A leucine in the loop between a long helix and the last strand marked one end of the binding site on the target, a DUF1257 domain-containing protein from Synechococcus elongatus. The binder was a 94-residue miniprotein.

Target sequence: MSHFSTLRTKISDAVILKQSLRDLGIAVQENADVRGYNGQRVRADLVATLEGDYDLGWSRNSDGSFDLIADLWGVAKKHNQTELINAINQKYAVNKTLAEVKRPGLSNANVKLVLQ

Starting binder: NPYIEKVRKIKLKKLLKRMREIHQIIKDHVGGPNPKSSMRVSDGGKDSEGNDLLRIKITVITLDSGKKLTVTAYFYFSPKKENFIEKDIIIDQQ

The two are predicted to dock like this:
């Protein structure tokens, strides 16, 4: 029995996604297996290697967006999966915003990040 | 200078389009299915060098969690560079 779920996302920028995972201290592998229940594995384009026996994966669809692929029950054993996914999405939004503002012609901005 | 005024208008439209794209990116990733959001353009005052600042403020609130992301960006137009120059960006996560 597979416990892998596939969830559509609006993430389309692999470079920003990788940067966002690294900013959160999460190791990233490309073209690797996502670990799931009972040693099951599913290949993904990007894999966030988590503490424990389970990972998060992303695979690009034909429209350029990524699906999230994971055994979320397994991930939840050592992580708050909702908080983790939300943190990744928020970091992605911030990093994509910074990249869009810093495209050629605007690269000399003073940037301040305020956390509350 | 009529030429520079025309260039400013063109570059402003491009800047606003770029900021609307950023607004959509934030809504897609922070706001959930029905986010509460705004993008406002206003007078940003003057900086210490006398440049007139344009302020663009984006706010997106995730209704499910109450999480809020605010981006406040300041720009001025440089006739020499024929473009808007980014002065400050403040990203506030709550």
């Amino acid at each position: 029995m597979s416990h892998f779920s596939t969830l559509r996302t609006k993430i389309s920028d692999a470079v920003i996604l990788k940067q966002s995972l690294r900013d959160l201290g999460i190791a990233v592998q490309e073209n690797a297996d996502v670990r799931g229940y009972n040693g099951q594995r599913v290949r993904a384009d990007l894999v966030a290697t988590l503490e424990g026996d389970y990972d998060l994966g992303w695979s690009r669809n034909s429209d350029g967006s990524f699906d999230l692929i994971a055994d979320l029950w397994g991930v939840a054993k050592k992580h708050n999966q909702t908080e983790l996914i939300n943190a990744i999405n928020q970091k992605y939004a911030v990093n994509k915003t910074l990249a869009e503002v810093k495209r050629p012609g605007l690269s000399n901005a003073n940037v301040k990040l305020v956390l509350q | 200078n009529p030429y520079i005024e025309k260039v400013r208008k063109i570059k402003l439209k491009k800047l606003l389009k770029r900021m609307r794209e950023i607004h959509q990116i934030i809504k897609d990733h922070v706001g959930g299915p029905n986010p509460k959001s705004s993008m406002r353009v206003s007078d940003g005052g003057k900086d210490s060098e006398g440049n007139d600042l344009l302020r663009i403020k984006i706010t997106v609130i995730t209704l499910d969690s109450g999480k809020k992301l605010t981006v406040t960006a300041y720009f001025y137009f440089s006739p020499k560079k024929e473009n808007f120059i980014e002065k400050d960006i403040i990203i506030d996560q709550q």

The binder's first helix lay against the target's helix, while its fourth strand paired through backbone hydrogen bonds with the target from N110 to Q116. The loop leucine, target L106, touched binder R18, F75 and E86. All structures and binding outcomes here were computed, not measured. Each mutant was made from the baseline, the best binder up to that point, and compared with it.

## Mutant 1: position 71

Changing V to I at position 71, in the binder's third strand, left predicted binding essentially unchanged. Valine had only grazed target T97, and the longer isoleucine rested against it, while binder Q94 lost its hydrogen bond to target Q116. The starting design remained the baseline.

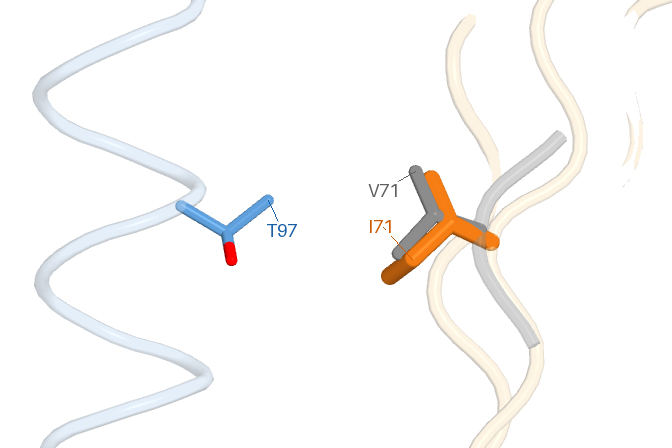
V to I at position 71 beside target T97, with the old side chain in gray, the new one in orange and the target in blue. Only one of the repeated predictions is pictured each time, with dashes for its possible hydrogen bonds; a bond that most other predictions lack is treated as absent in the text.

## Mutant 2: position 92

With D to R at position 92, in the fourth strand, predicted binding stayed about the same. Both side chains lay against target V114, suggesting that this contact was indifferent to charge. The change was not kept.

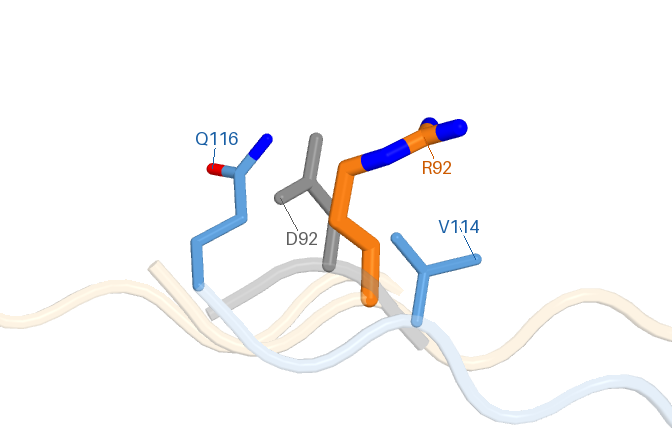
D to R at position 92, with target V114 and Q116.

## Mutant 3: position 86

E to P at position 86, early in the fourth strand, greatly improved predicted binding. Proline retained glutamate's contacts with target L106 and A109 and added N108. Its compact, uncharged ring probably suited this largely nonpolar patch, and may have steadied the backbone. Binder R18 also gained a hydrogen bond to the backbone of target P104, and binder I91 reached target T97. This mutant became the baseline.

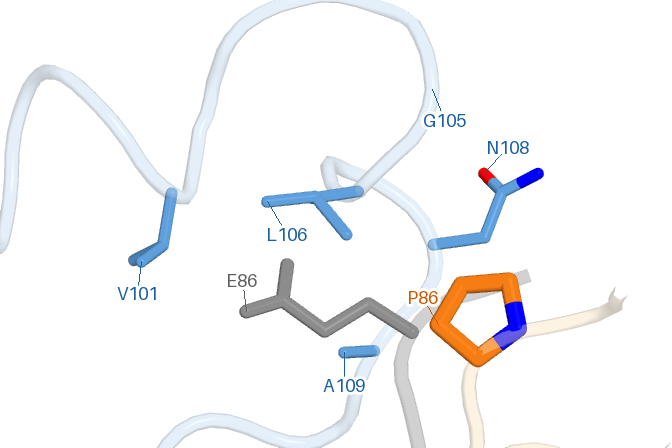
E to P at position 86, with target L106, N108 and A109.

## Mutant 4: position 93

Predicted binding improved greatly with Q to V at position 93, near the end of the fourth strand. Valine kept the backbone pairing and the contacts with target Q90 and L115, though not V94. Binder D64 met target N86, and binder L69 left target V94. The contacts alone hardly explained so large a gain, but valine's preference for strands may have helped. The change was carried forward.

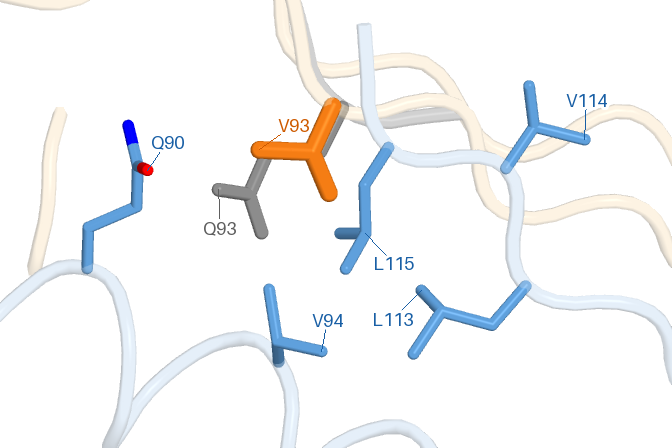
Q to V at position 93, with target Q90, V94 and L115.

## Mutant 5: position 28

D to K at position 28, in the binder's helix, sharply reduced predicted binding. Aspartate had formed a salt bridge with target K10, which lysine scarcely touched. Binder H29 lost target K10 and I11, binder R18 lost target L106, and new contacts formed along the target's helix. Repulsion between the two lysines may have displaced the binder. The baseline kept D28.

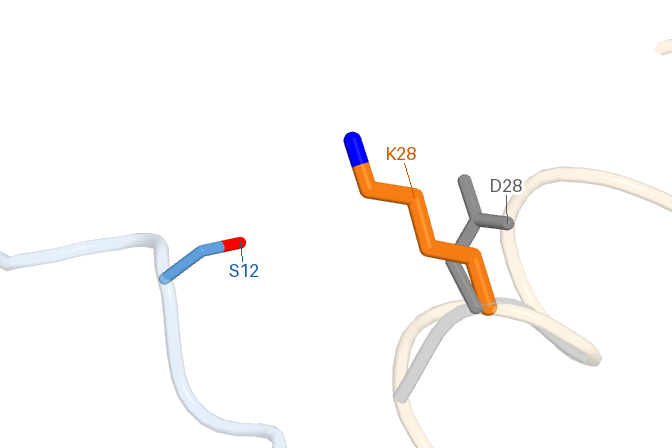
D to K at position 28, with target S12 and the old binder overlaid on the new pose.

## Mutant 6: position 26

A large reduction in predicted binding followed I to V at position 26, also in the helix. Valine touched target T97 more fully than isoleucine had, so the local contact did not explain the result. Binder V30, D64 and I89 lost contact with target Q90, N86 and L106, respectively, perhaps because the smaller side chain altered how the helix sat. The change was dropped.

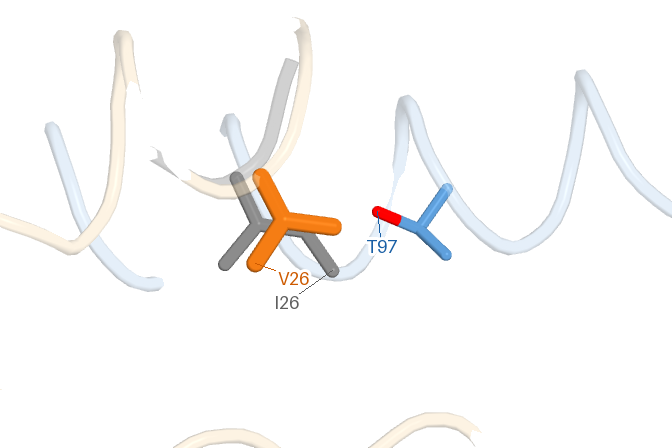
I to V at position 26, beside target T97.

## Mutant 7: positions 19 and 62

Together, M to L at position 19 in the helix and T to N at position 62 in the second strand improved predicted binding. The old residues had brushed target L106 and Q90, respectively, and neither replacement touched the target consistently. The benefit was probably indirect: binder K67 settled against target N86 and Q90, and binder L69 against target A93, while binder D64 left target N86. Neither change could be credited alone, and both entered the baseline.

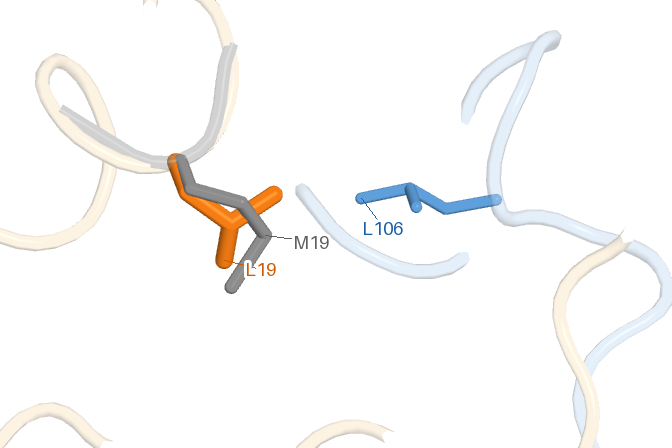
M to L at position 19, with target L106.

## Mutant 8: position 29

Predicted binding was about unchanged by H to N at position 29, in the helix. The smaller asparagine held on to target Y92 and A93 but gave up K10 and I11. The salt bridge from binder D28 to target K10 also disappeared, suggesting that losing this attraction mattered less than placing a like charge there. The baseline stood.

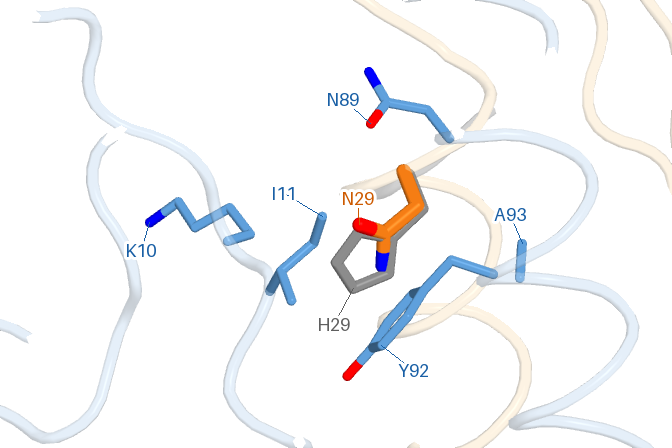
H to N at position 29, with target K10, I11, Y92 and A93.

## Mutant 9: position 75

F to R at position 75, in the third strand, reduced predicted binding. Phenylalanine had rested on target L106, whereas arginine found no lasting partner, and binder E21 came near the like-charged target E100. A charged group was plausibly a poor neighbor for the loop leucine. Phenylalanine stayed.

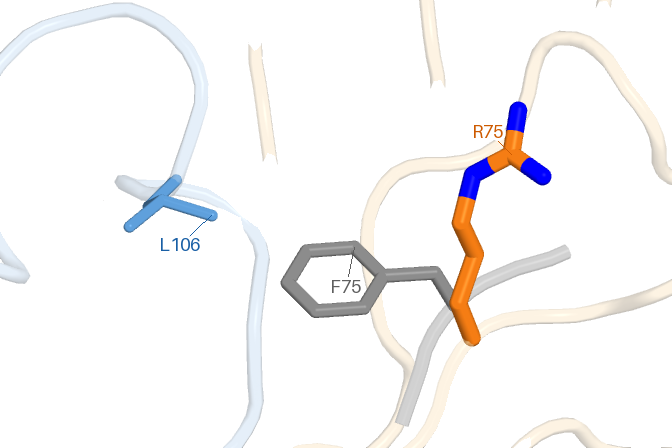
F to R at position 75, with target L106.

## Mutant 10: positions 18 and 89

Combining R to Y at position 18 in the helix with I to F at position 89 in the fourth strand reduced predicted binding. Tyrosine kept a hydrogen bond to the backbone of target E100 but lost P104 and L106. Phenylalanine preserved the strand pairing while trading target L106 for V111. Binder F75 also lost target L106, and binder P86 lost target N108. A looser hold on the loop was a likely cause, though neither change was isolated. Both were discarded.

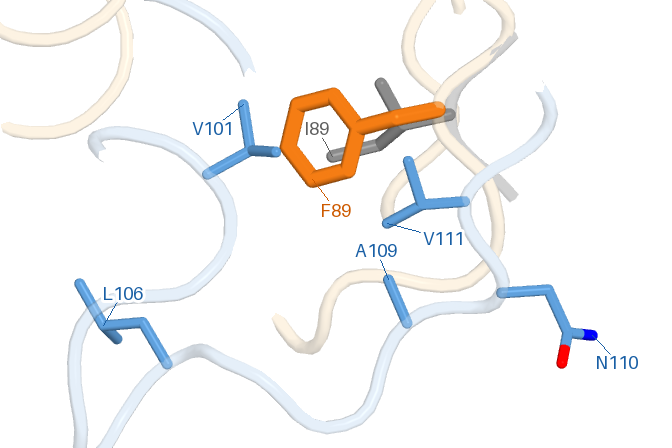
I to F at position 89, with target V101, L106, A109 and V111.

## Mutant 11: positions 88 and 91

D to G at position 88 and I to F at position 91, both in the fourth strand, together reduced predicted binding. Glycine lost aspartate's hydrogen bond to target N110, while phenylalanine kept isoleucine's contacts and added target V111. Binder K87 lost its backbone pairing with target N110, and binder I89 left target L106. Either glycine's flexibility or the ring's bulk could have disturbed the strand. Neither was kept.

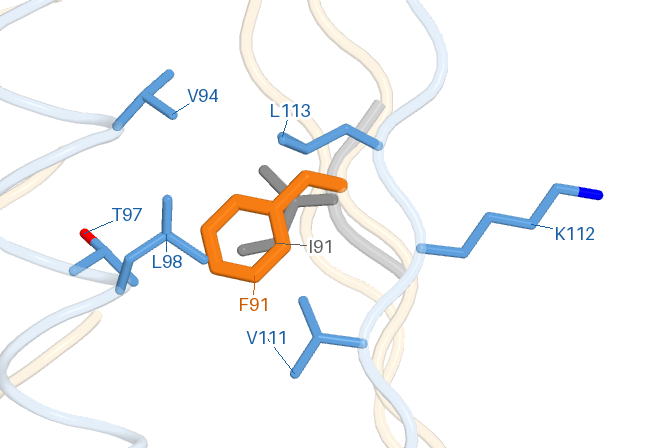
I to F at position 91, with target T97, L98, V111 and L113.

## Mutant 12: positions 29 and 92

Pairing H to N at position 29 with D to R at position 92 left predicted binding much as it was. Asparagine again lost target K10 and I11, and binder D28 lost its salt bridge. Arginine stayed on target V114 but lacked the hydrogen bond that aspartate made to target Q116 in this baseline. These contacts appeared dispensable, and the baseline was retained.

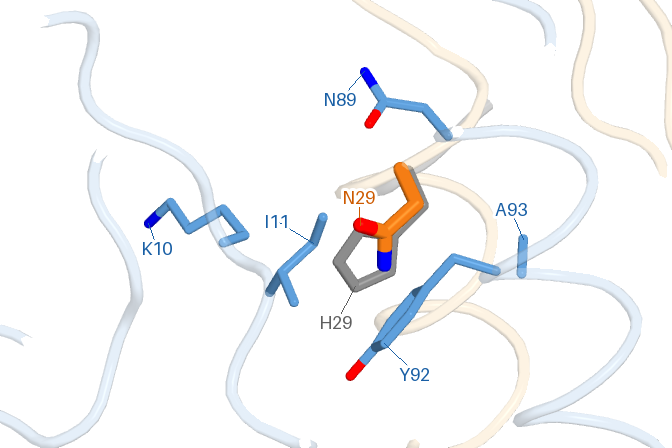
H to N at position 29, with target K10, I11, N89, Y92 and A93.

## Mutant 13: position 18

After R to D at position 18, predicted binding was effectively unchanged. Arginine had touched target L106 and hydrogen-bonded to the backbone of E100 and P104, but sat near the positive target R103. Aspartate instead formed a salt bridge with R103, as did binder E21, while binder I89 lost target L106. The gains and losses seemed to cancel, and arginine remained.

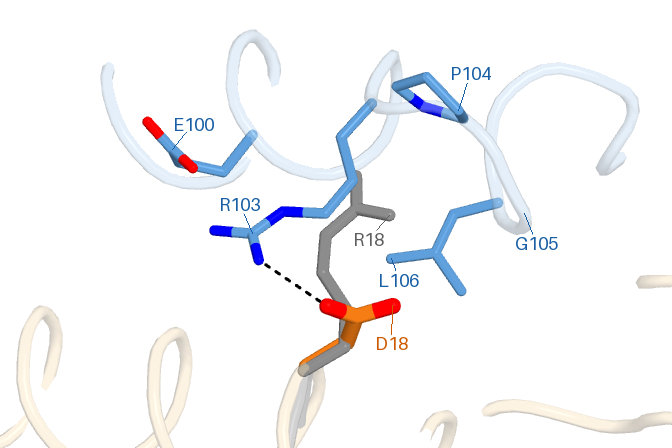
R to D at position 18, with target E100, R103, P104 and L106.

## Mutant 14: position 92 revisited

Made alone on the newer baseline, D to R at position 92 left predicted binding roughly unchanged. Contact with target V114 persisted and the hydrogen bond to target Q116 vanished, suggesting that this bond contributed little. The change was not adopted.

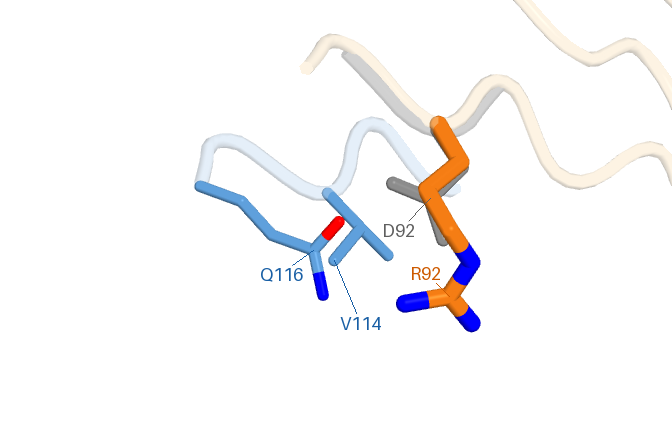
D to R at position 92, beside target V114 and Q116.

## Mutant 15: position 75 revisited

F to I at position 75 made no clear difference to predicted binding. Like arginine, isoleucine failed to stay on target L106. Binder R18 gained contact with target R103, and binder D88 lost its hydrogen bond to target N110. The earlier penalty for arginine therefore probably reflected its charge or shape more than the missing leucine contact. The baseline kept F75.

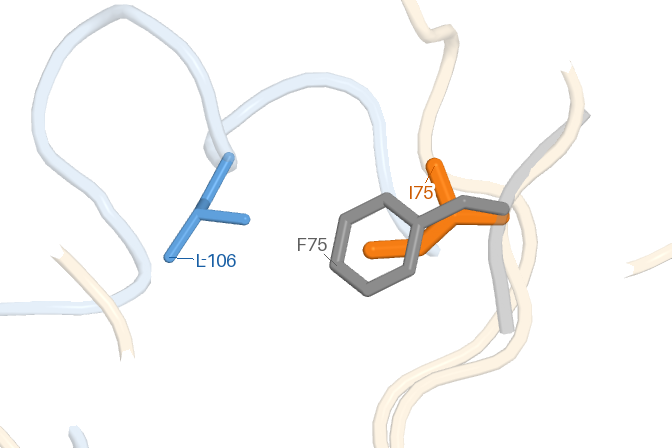
F to I at position 75, with target L106.

## Mutant 16: positions 29 and 93

Predicted binding was reduced by H to Y at position 29 together with V to S at position 93. Tyrosine kept histidine's contacts and added a hydrogen bond to the backbone of target K10. Serine hydrogen-bonded to target Q90 but gave up packing against Q90, V94 and L115, and the backbone of binder Q94 lost its bond to target Q90. The lost packing may have outweighed the new bonds, although the two effects were not separated. The pair was dropped.

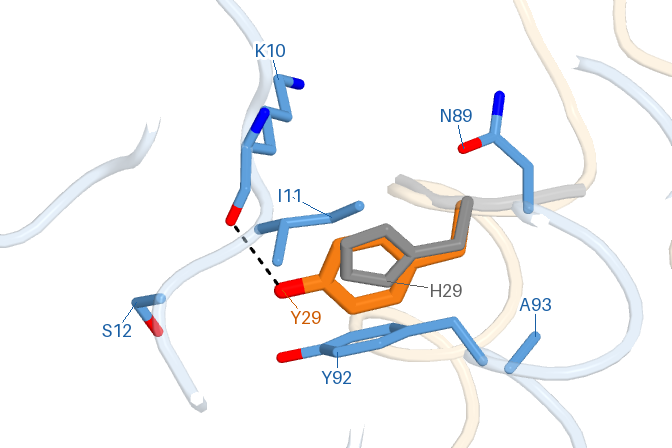
H to Y at position 29, with target K10, I11, Y92 and A93.

## Mutant 17: positions 25 and 93

I to K at position 25 in the helix, combined with V to W at position 93, greatly reduced predicted binding. Lysine formed a salt bridge with target E100, but lost K96 and approached the like-charged R103. Tryptophan exchanged target L115 for A93, and binder D28 and H29 both lost target K10. The added charge, the added bulk or both may have shifted the binder. Neither change was carried forward.

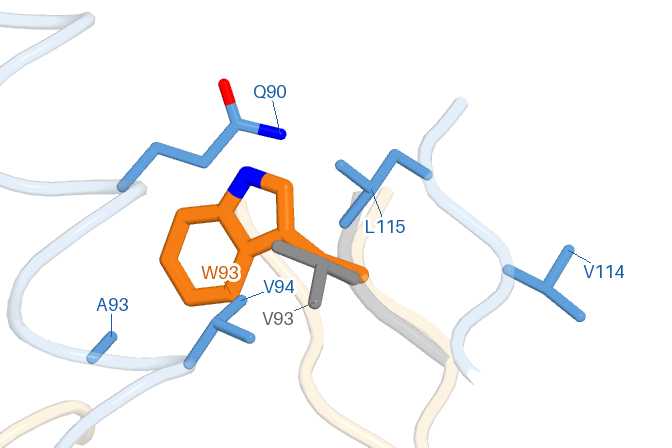
V to W at position 93, with target Q90, A93, V94 and L115 and the old binder overlaid on the new pose.

## Mutant 18: position 30

Changing V to R at position 30, in the helix, reduced predicted binding. Valine had only skimmed target Q90 and A93, whereas arginine lay against Q90 and hydrogen-bonded to it. However, binder K67 lost target N86 and Q90, and binder L69 lost target A93, suggesting that the long side chain crowded out its neighbors. Valine was retained.

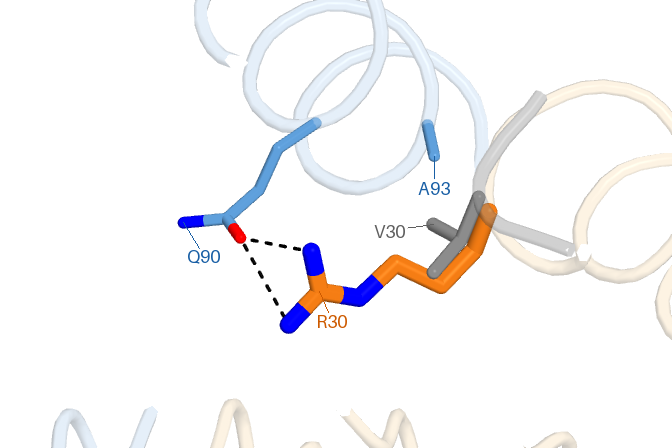
V to R at position 30, with target Q90 and A93.

## What the predictions favored

The best design was mutant 7, with predicted binding greatly improved over the start and a confidently modelled interface. It carried M to L at position 19, T to N at position 62, E to P at position 86 and Q to V at position 93.

Final binder: NPYIEKVRKIKLKKLLKRLREIHQIIKDHVGGPNPKSSMRVSDGGKDSEGNDLLRIKITVINLDSGKKLTVTAYFYFSPKKENFIPKDIIIDVQ

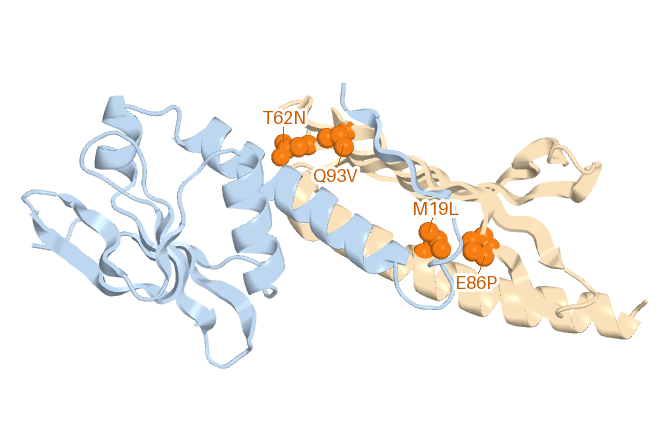
The final complex, with the target in pale blue, the binder in pale orange and the side chains that differ from the start as orange spheres.

The predictions favored a binder strand paired with the target from N110 to Q116 and presenting compact nonpolar side chains. Proline at position 86 met the loop around target L106, isoleucine at 89 met target V101 and A109, isoleucine at 91 met target L98 and L113, and valine at 93 met target L115. The proline and valine had the clearest support, since each was introduced alone.

In the binder's helix, the favored arrangement had isoleucines at 22 and 25 against target E100, isoleucine rather than valine at 26, and aspartate at 28 facing target K10. Leucine at 19 and asparagine at 62, in the second strand, were favored as a pair. There was latitude for R or D at 18, H or N at 29, F or I at 75, and D or R at 92.

The predictions disfavored lysine at 28 and arginine at 30 or 75. Aromatic rings at 89, 91 or 93, glycine at 88, serine at 93, lysine at 25 and tyrosine at 18 or 29 were also suspect, though only as members of paired changes. Overall, the models favored preserving the fit along the target's helix, loop and strand over adding a hydrogen bond or salt bridge at its expense.